# Reading a minibinder's interface with a GNAT family N-acetyltransferase

The target is a GNAT family N-acetyltransferase, one of a group of enzymes that transfer acetyl groups from acetyl-CoA.

Target sequence, possibly a single domain: MIRPAGPGEAEAVAALHARARATYYPDGLPRLDVDWTDAWRGSIERPDGEVLCGVRDGEIVAVASFRTPEGEPADTVKLYQFHVSPDRWRAGLGSALHAACVERWLAGGRRTAVLDVHVDNRRAQAFYARQGWAPDPEHPPAEDDHHLSLRWTPPGEWTKLLERSCTGRRESPSGTSGREP

The site combines helical residues (including H17, R21, W36, D38 and W40), strand residues (R67, Y80, Q81 and H118) and loops that carry P30, L32, V34 and H146. The binder has 63 residues and faces this site with two helices and their connecting loop.

Starting binder: LKGMTPEERKAYVDREHKKYMRLVKEGKKQLQDNDKNKGHYDLELLEEVLYWFALVKELDKMM

The two are predicted to dock like this:
């Protein structure tokens, strides 16, 4: 089940995020003595963004966060966070969460989505490529960049549907460590 | 690292280590300033600081 994260779910979302983060740092996590739950509560409570979660067996096992960056067109959405519990990889949960994001973006009149993914995160890069993301020509990689900028647009079939329906709805992504499916 | 002399490799590692140590320090300060003003850490900055700190740890192993 994919739904918006509710008030009071910040702790469960932060725990999921920590499990996903651990797979990216196989030599162990650096110690930052910070309140990740509070950071996630802030993101869930933002009026200008959306946080979706996936629930299985009463447990939050996936999370996505997206919004339009300040100063960007309203029809651009940035995917800031995208995490799936390591226990649920290859069970189609990542694809289901991404499809739910796309549904919300299209319903909001979004024509473009963007994200940043770490250059060493091959799993996330492969996942995004399978979902139709491609390198963003407006943000080519710089020599010292540790992130790749990716762009997604609705498939041509969806573009025709949007043209028939009149333009109306939009949203956008982000987030470095949040690039793992 | 490929095609570098040992001296070039050491200089690269030292430079990168200094760069990310500075980014961690500055990022931690910004997180604390945001917490005082908004009551929440900035989630995306928090992840970047974590990533920079992980790079410092890897560079420590190369020094």
């Amino acid at each position: 089940m994919i739904r918006p994260a509710g008030p009071g779910e910040a702790e469960a979302v932060a725990a999921l995020h920590a499990r996903a983060r651990a797979t990216y740092y196989p030599d162990g996590l650096p110690r930052l003595d910070v309140d990740w739950t509070d950071a996630w509560r802030g993101s869930i409570e933002r009026p200008d963004g959306e946080v979706l979660c996936g629930v299985r067996d009463g447990e939050i096992v996936a999370v996505a966060s997206f919004r339009t960056p300040e100063g960007e067109p309203a029809d651009t959405v940035k995917l800031y966070q995208f995490h799936v519990s390591p226990d649920r990889w290859r069970a189609g949960l990542g694809s289901a969460l991404h499809a739910a994001c796309v549904e919300r973006w299209l319903a909001g009149g979004r024509r473009t989505a963007v994200l940043d993914v770490h250059v060493d995160n091959r799993r996330a890069q492969a996942f995004y490529a399978r979902q139709g993301w491609a390198p963003d020509p407006e943000h080519p990689p710089a020599e010292d960049d540790h992130h790749l900028s990716l762009r997604w647009t609705p498939p041509g079939e969806w573009t025709k549907l949007l043209e028939r329906s009149c333009t109306g709805r939009r949203e956008s992504p982000s987030g470095t460590s949040g690039r793992e499916p | 690292l490929k095609g570098m002399t040992p001296e070039e490799r050491k200089a690269y590692v030292d430079r990168e280590h200094k760069k990310y140590m500075r980014l961690v320090k500055e990022g931690k300060k910004q997180l604390q300033d945001n917490d005082k003003n908004k009551g929440h850490y900035d989630l995306e900055l928090l992840e970047e600081v974590l990533y920079w700190f992980a790079l410092v740890k890897e560079l420590d192993k190369m020094m």

All structures and binding effects described here are computed predictions, not laboratory measurements. Each step makes changes to the parent, the best binder so far, and is compared with it.

## Step 1: L43→F and E44→W

What happens when neighbouring positions early in helix 2 become aromatic?

Result: The variant is predicted to bind far worse. In the parent, L43 nestles against target W36, A39, W40 and Q81, while E44 forms a salt bridge with target R67 and a hydrogen bond with Q81. The variant has no reliable placement on the target. Added bulk or lost charge could be responsible, and neither change is kept.

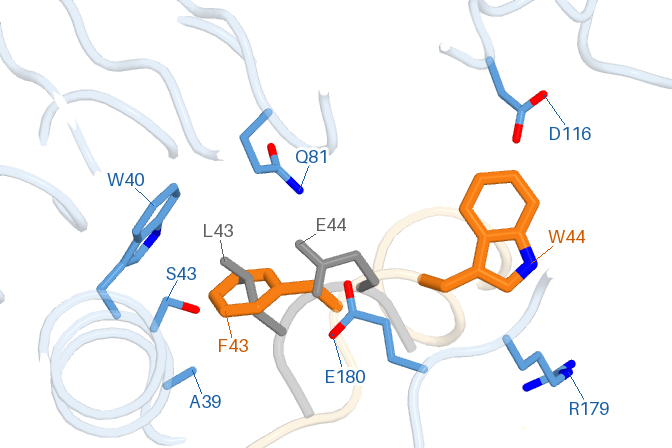
L43→F and E44→W near target A39, W40 and Q81, with old side chains in gray, new ones in orange and target residues in blue. In every panel, a dashed line is a polar contact in that particular model; the description keeps to bonds found in a majority of the models.

## Step 2: E47→H and E48→H

Can histidines stand in for adjacent glutamates on helix 2?

Result: Predicted binding is far worse, so the parent stays. Binder E47 hydrogen-bonds to target H17 and Q81 and lies against W36, whereas binder E48 only grazes target H147. With the histidines, no convincing complex emerges. Losing E47 seems the likelier cause, although the pair cannot be separated.

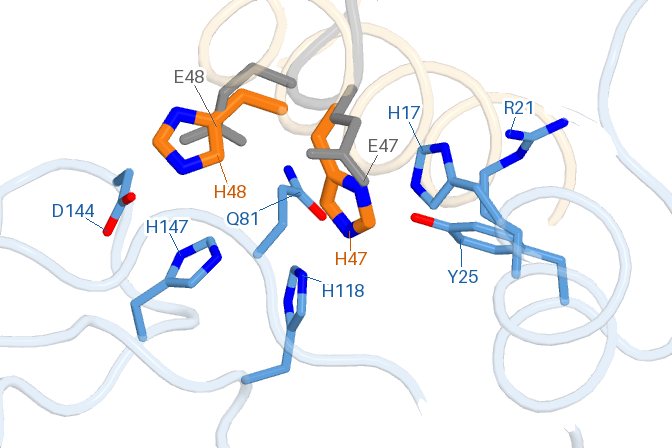
E47→H and E48→H with target H17, Q81 and H147.

## Step 3: E44→L

How does a hydrophobic side chain of similar size fare at position 44?

Result: This change alone is predicted to make binding far worse, and it is dropped. Leucine might still rest on target Y80, as glutamate does, but it cannot pair with R67 or hydrogen-bond to Q81. The binder's position becomes uncertain, suggesting that these polar contacts help anchor it.

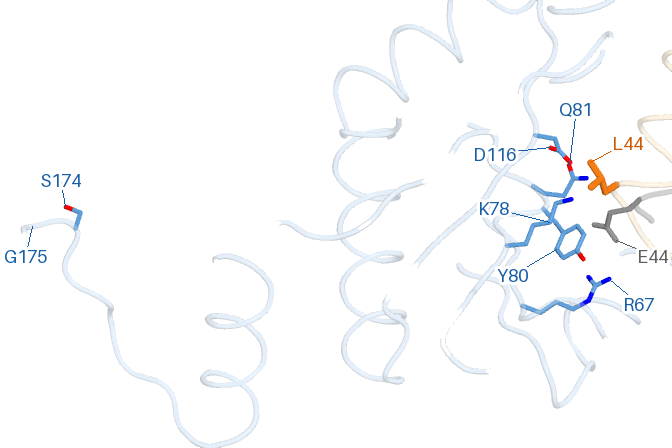
E44→L beside target R67, Y80 and Q81.

## Step 4: Y20→Q

What does trading a helix 1 tyrosine for glutamine do?

Result: The variant is predicted to bind about as well as the parent, which remains in place. Binder Y20 leans on target H146 and hydrogen-bonds to it, while glutamine hardly reaches it. That contact appears to contribute little.

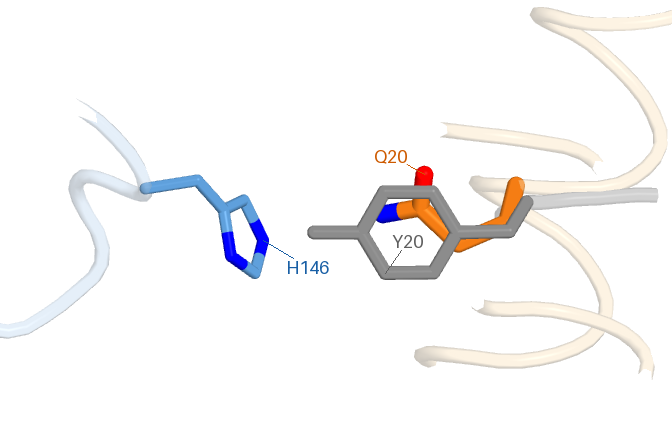
Y20→Q next to target H146.

## Step 5: E48→K and F53→I

What follows from reversing a charge and removing a ring on helix 2?

Result: The pair is predicted to bind better, and this variant becomes the parent. Binder E48 brushes target H147, and K48 has no lasting partner on the target. Binder F53 covers target P30 and L32, while I53 keeps P30. These contacts do not explain the gain, and neither change can claim it alone.

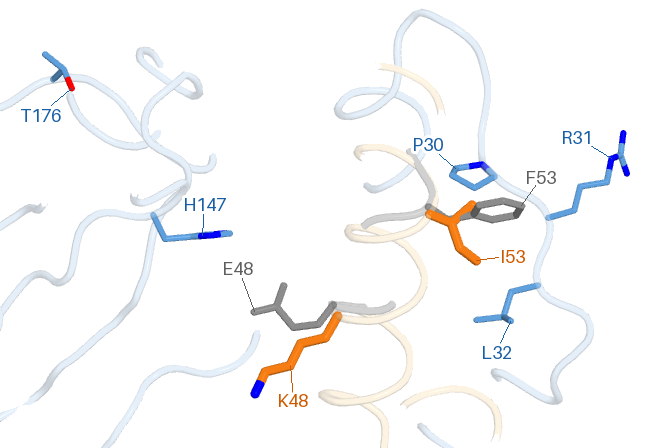
F53→I and E48→K with target P30, L32 and H147.

## Step 6: L43→F and V49→G

How does helix 2 respond when one side chain grows and another disappears?

Result: Binding is predicted to be far worse, and both changes are discarded. The parent sets L43 against target W36 and W40, and V49 against target L32. The variant cannot be placed with confidence. Phenylalanine may crowd the leucine's niche, and glycine may loosen the helix.

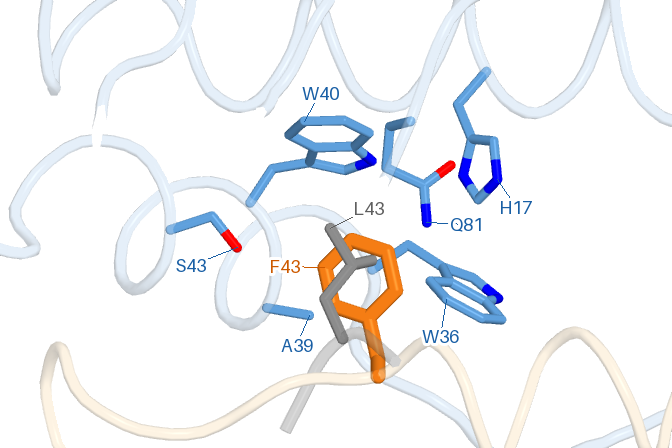
L43→F among target W36, A39, W40 and Q81.

## Step 7: D35→K and Y51→F

What if helix 1 swaps an acid for a base while helix 2 loses a hydroxyl?

Result: This variant is predicted to bind far better and takes over as the parent. Binder D35 has no consistent contact in the previous parent, but K35 forms a salt bridge with target D38. Binder F51 gives up tyrosine's hydrogen bonds to target H118 and H146, yet still sits against H118, H146 and H147. Charge pairing may help, as may avoiding the cost of stripping water from a hydroxyl, but their shares are unknown.

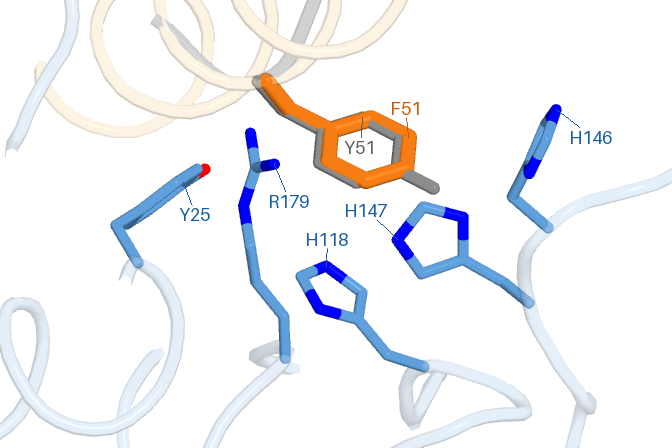
Y51→F beside target H118, H146 and H147.

## Step 8: E16→K and L43→K

What does a new lysine on each helix bring?

Result: Far worse binding is predicted, and the parent stands. Binder E16 only skims target H146, whereas L43 fills a largely hydrophobic niche at target W36, A39 and W40. No dependable bound arrangement appears for the variant, plausibly because burying a charge there is costly.

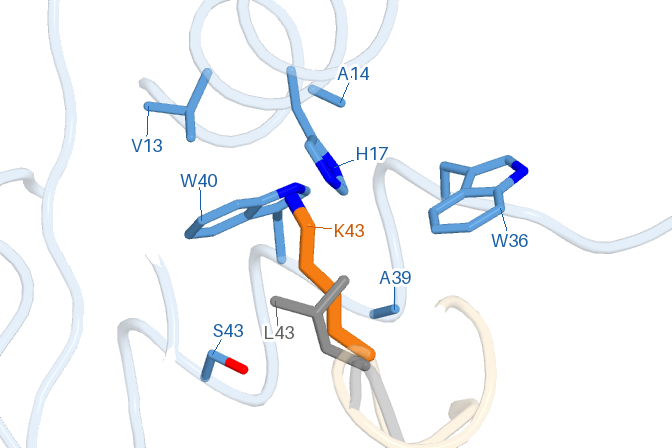
L43→K, with the variant laid onto the parent's pose, near target W36, A39 and W40.

## Step 9: H40→R and E58→S

How does binding respond to an arginine in the loop and one less acid on helix 2?

Result: Predicted binding is about the same, so neither change carries forward. Binder H40 hydrogen-bonds to target D38 and E45, and R40 forms salt bridges with them instead. Binder S58 removes a negative charge near target D27. However, binder K35 loses its salt bridge to target D38, and binder Y41 loses its backbone hydrogen bond there, so gains and losses may cancel.

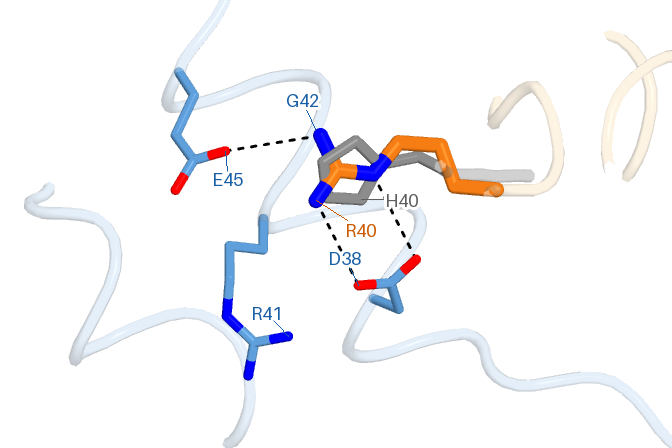
H40→R with target D38, R41, G42 and E45.

## Step 10: L46→A

What comes of trimming a helix 2 leucine to alanine?

Result: The trimmed design is predicted to bind better and becomes the parent. L46 touches target L32, V34 and W36, while A46 reaches only W36. Elsewhere, binder K28 now meets target L32, and binder Y41 settles against target D38 and A39. The smaller side chain may let the surrounding surfaces fit more closely.

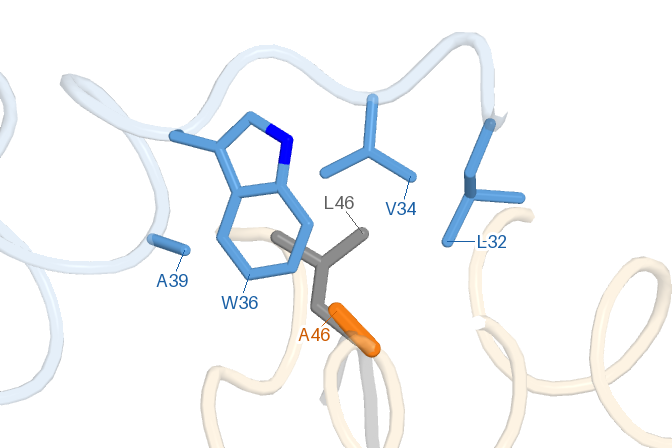
L46→A facing target L32, V34 and W36.

## Step 11: E44→F and A46→L

How does an aromatic residue at 44 combine with the return of leucine at 46?

Result: The combination is predicted to bind far worse and is set aside. The parent's E44 engages target R67, Y80 and Q81, and its A46 touches target W36. The variant's placement is unresolved. Both changes probably cost something, given steps 3 and 10.

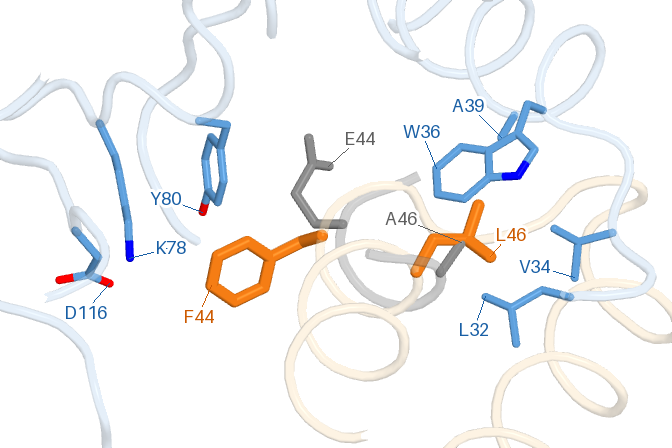
E44→F and A46→L with target V34, W36 and Y80.

## Step 12: Y20→R and L43→M

What do long, flexible side chains do at these positions?

Result: The prediction is for worse binding, and the parent is retained. Binder position 20 stays at the fringe of target H146. M43 keeps leucine's contacts with target W36, A39 and W40 but loses Q81, while binder E47 gains a salt bridge with target R21. Since position 20 tolerates glutamine, a poorer fit of methionine is the likelier explanation.

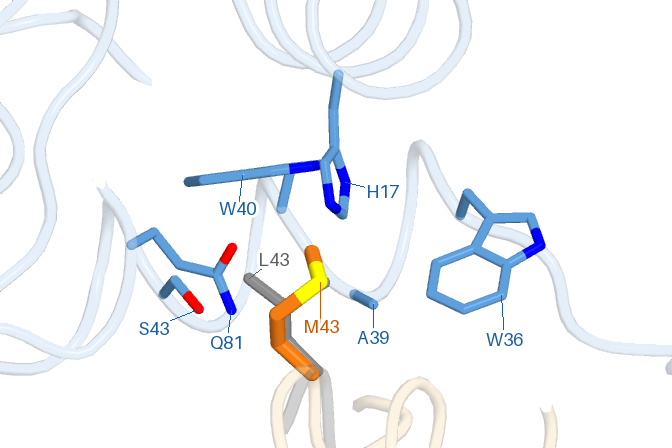
L43→M among target W36, A39, W40 and Q81.

## Step 13: H40→S and A46→L

What happens with serine in the loop and leucine back at 46?

Result: The variant is predicted to bind far worse and is not kept. Binder S40 still touches target D38 but lacks histidine's hydrogen bonds and its reach to target R41 and G42. L46 regains target L32 and V34, while binder K28 and Y41 lose contacts. Undoing step 10 probably explains part of the drop, and the short serine may add to it.

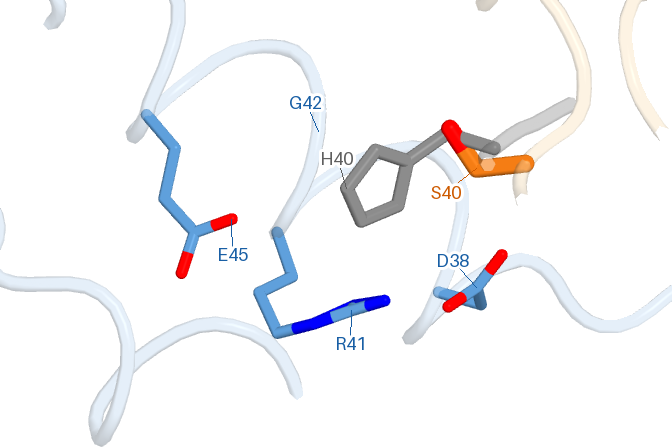
H40→S near target D38, R41, G42 and E45.

## Step 14: Y20→H

Does ring type matter at position 20?

Result: Predicted binding is essentially unchanged, and so is the choice of parent. Both rings make only glancing contact with target H146, though binder Y41 slips off target A39. As in step 4, position 20 looks peripheral.

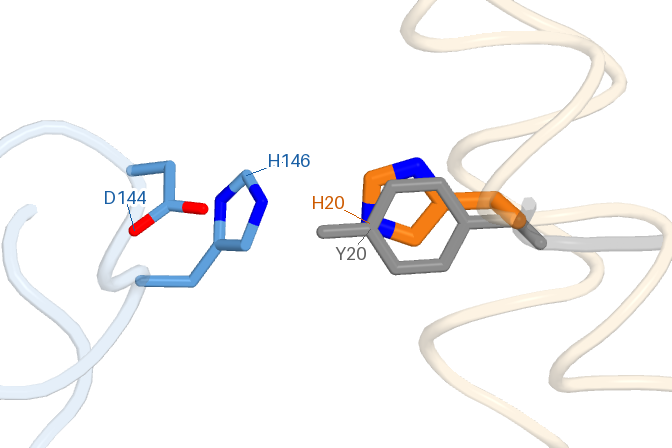
Y20→H with target D144 and H146.

## Step 15: V49→I

What does an extra carbon do midway along helix 2?

Result: The two designs are predicted to bind about equally, so V49 stays. Either side chain rests on target L32. Binder L31 and A46 pick up contacts with target V34, a reminder that added contacts need not bring a benefit.

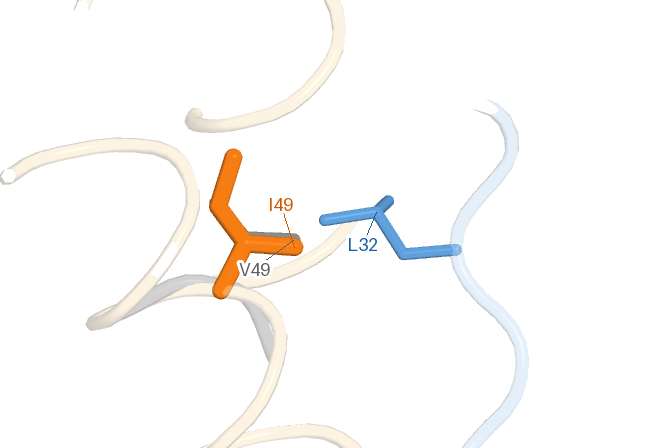
V49→I against target L32.

## Step 16: L43→V and L50→K

How does helix 2 fare with one leucine shortened and another replaced by lysine?

Result: It is predicted to bind worse, leaving the parent in place. V43 retains target A39 and W40 but loses W36 and Q81. K50 gives up leucine's contacts with target R21 and Y25, reaching L29 and hydrogen-bonding to the P30 backbone. The binder's loop also loses hydrogen bonds. An underfilled niche or a positive charge near target R21 could contribute.

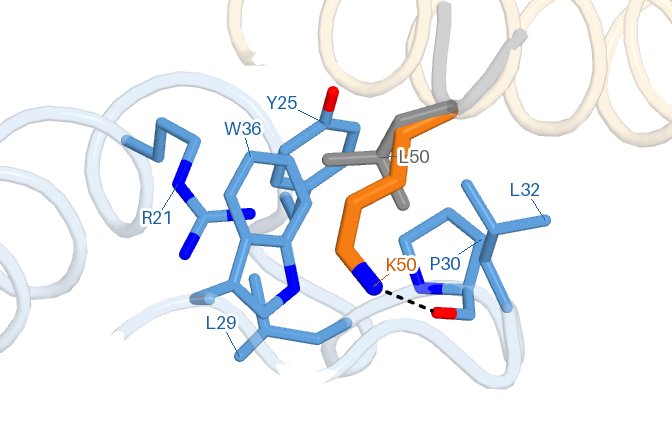
L50→K among target R21, Y25, L29, P30 and W36.

## Step 17: H40→Y and L50→T

What is the effect of hydroxyl-bearing side chains at 40 and 50?

Result: Binding is predicted to stay about level, and neither change is adopted. Binder Y40 lies against target D38 and G42 without histidine's hydrogen bonds. T50 sheds much of leucine's packing but keeps target P30 and hydrogen-bonds to R21. That bond may offset the losses, and packing at 40 may matter more than any particular hydrogen bond.

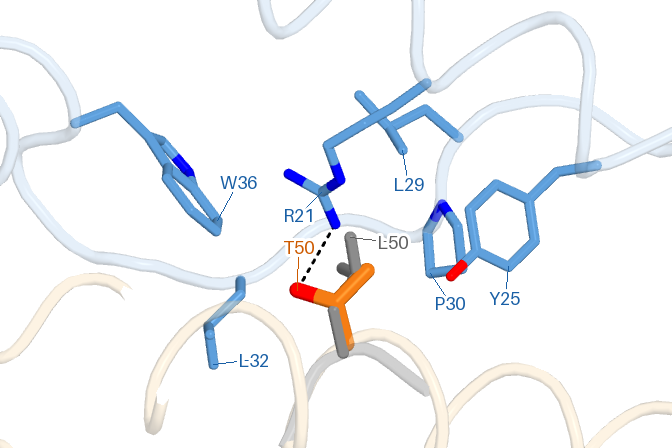
L50→T with target R21, Y25, P30 and W36.

## The final design

The best design is the one from step 10, which carries D35→K, L46→A, E48→K, Y51→F and F53→I. It is predicted to bind far better than the start, with a confidently modelled interface.

Final binder: LKGMTPEERKAYVDREHKKYMRLVKEGKKQLQDNKKNKGHYDLELAEKVLFWIALVKELDKMM

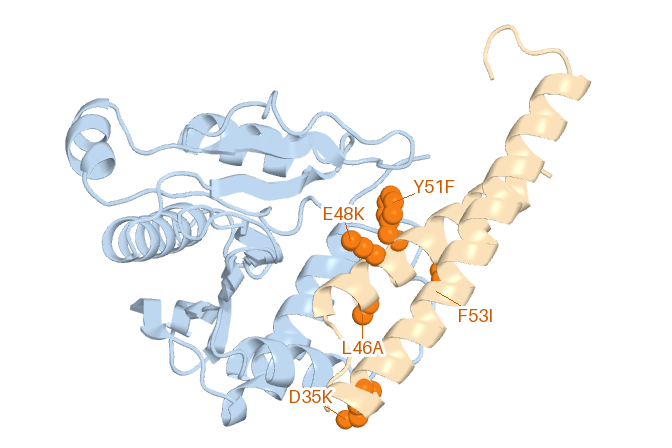
The whole final complex, with the target in pale blue, the binder in pale orange and side chains that differ from the start as orange spheres.

## What this target wants from a binder

The predictions favor an interface carried by helix 2. The clearest preference is for glutamate at 44, facing target R67 and Q81. Paired changes also point to leucine at 43, against target W36 and W40, and glutamate at 47, bonding to target H17 and Q81. At 46, a small alanine is favored over leucine.

Around this core, the predictions favor K35 near target D38 together with F51 against the target's histidines, and K48 together with I53. Binder position 40 appears to suit a side chain large enough to span target D38 and G42. Position 50 takes leucine, or threonine when accompanied by Y40, while 49 accepts valine or isoleucine and 20 is fairly permissive.

The predictions argue most directly against a hydrophobic replacement for E44. With less certainty, because these changes come in pairs, they also disfavor replacing L43, histidine at 47, serine at 40, glycine at 49 and lysine at 50.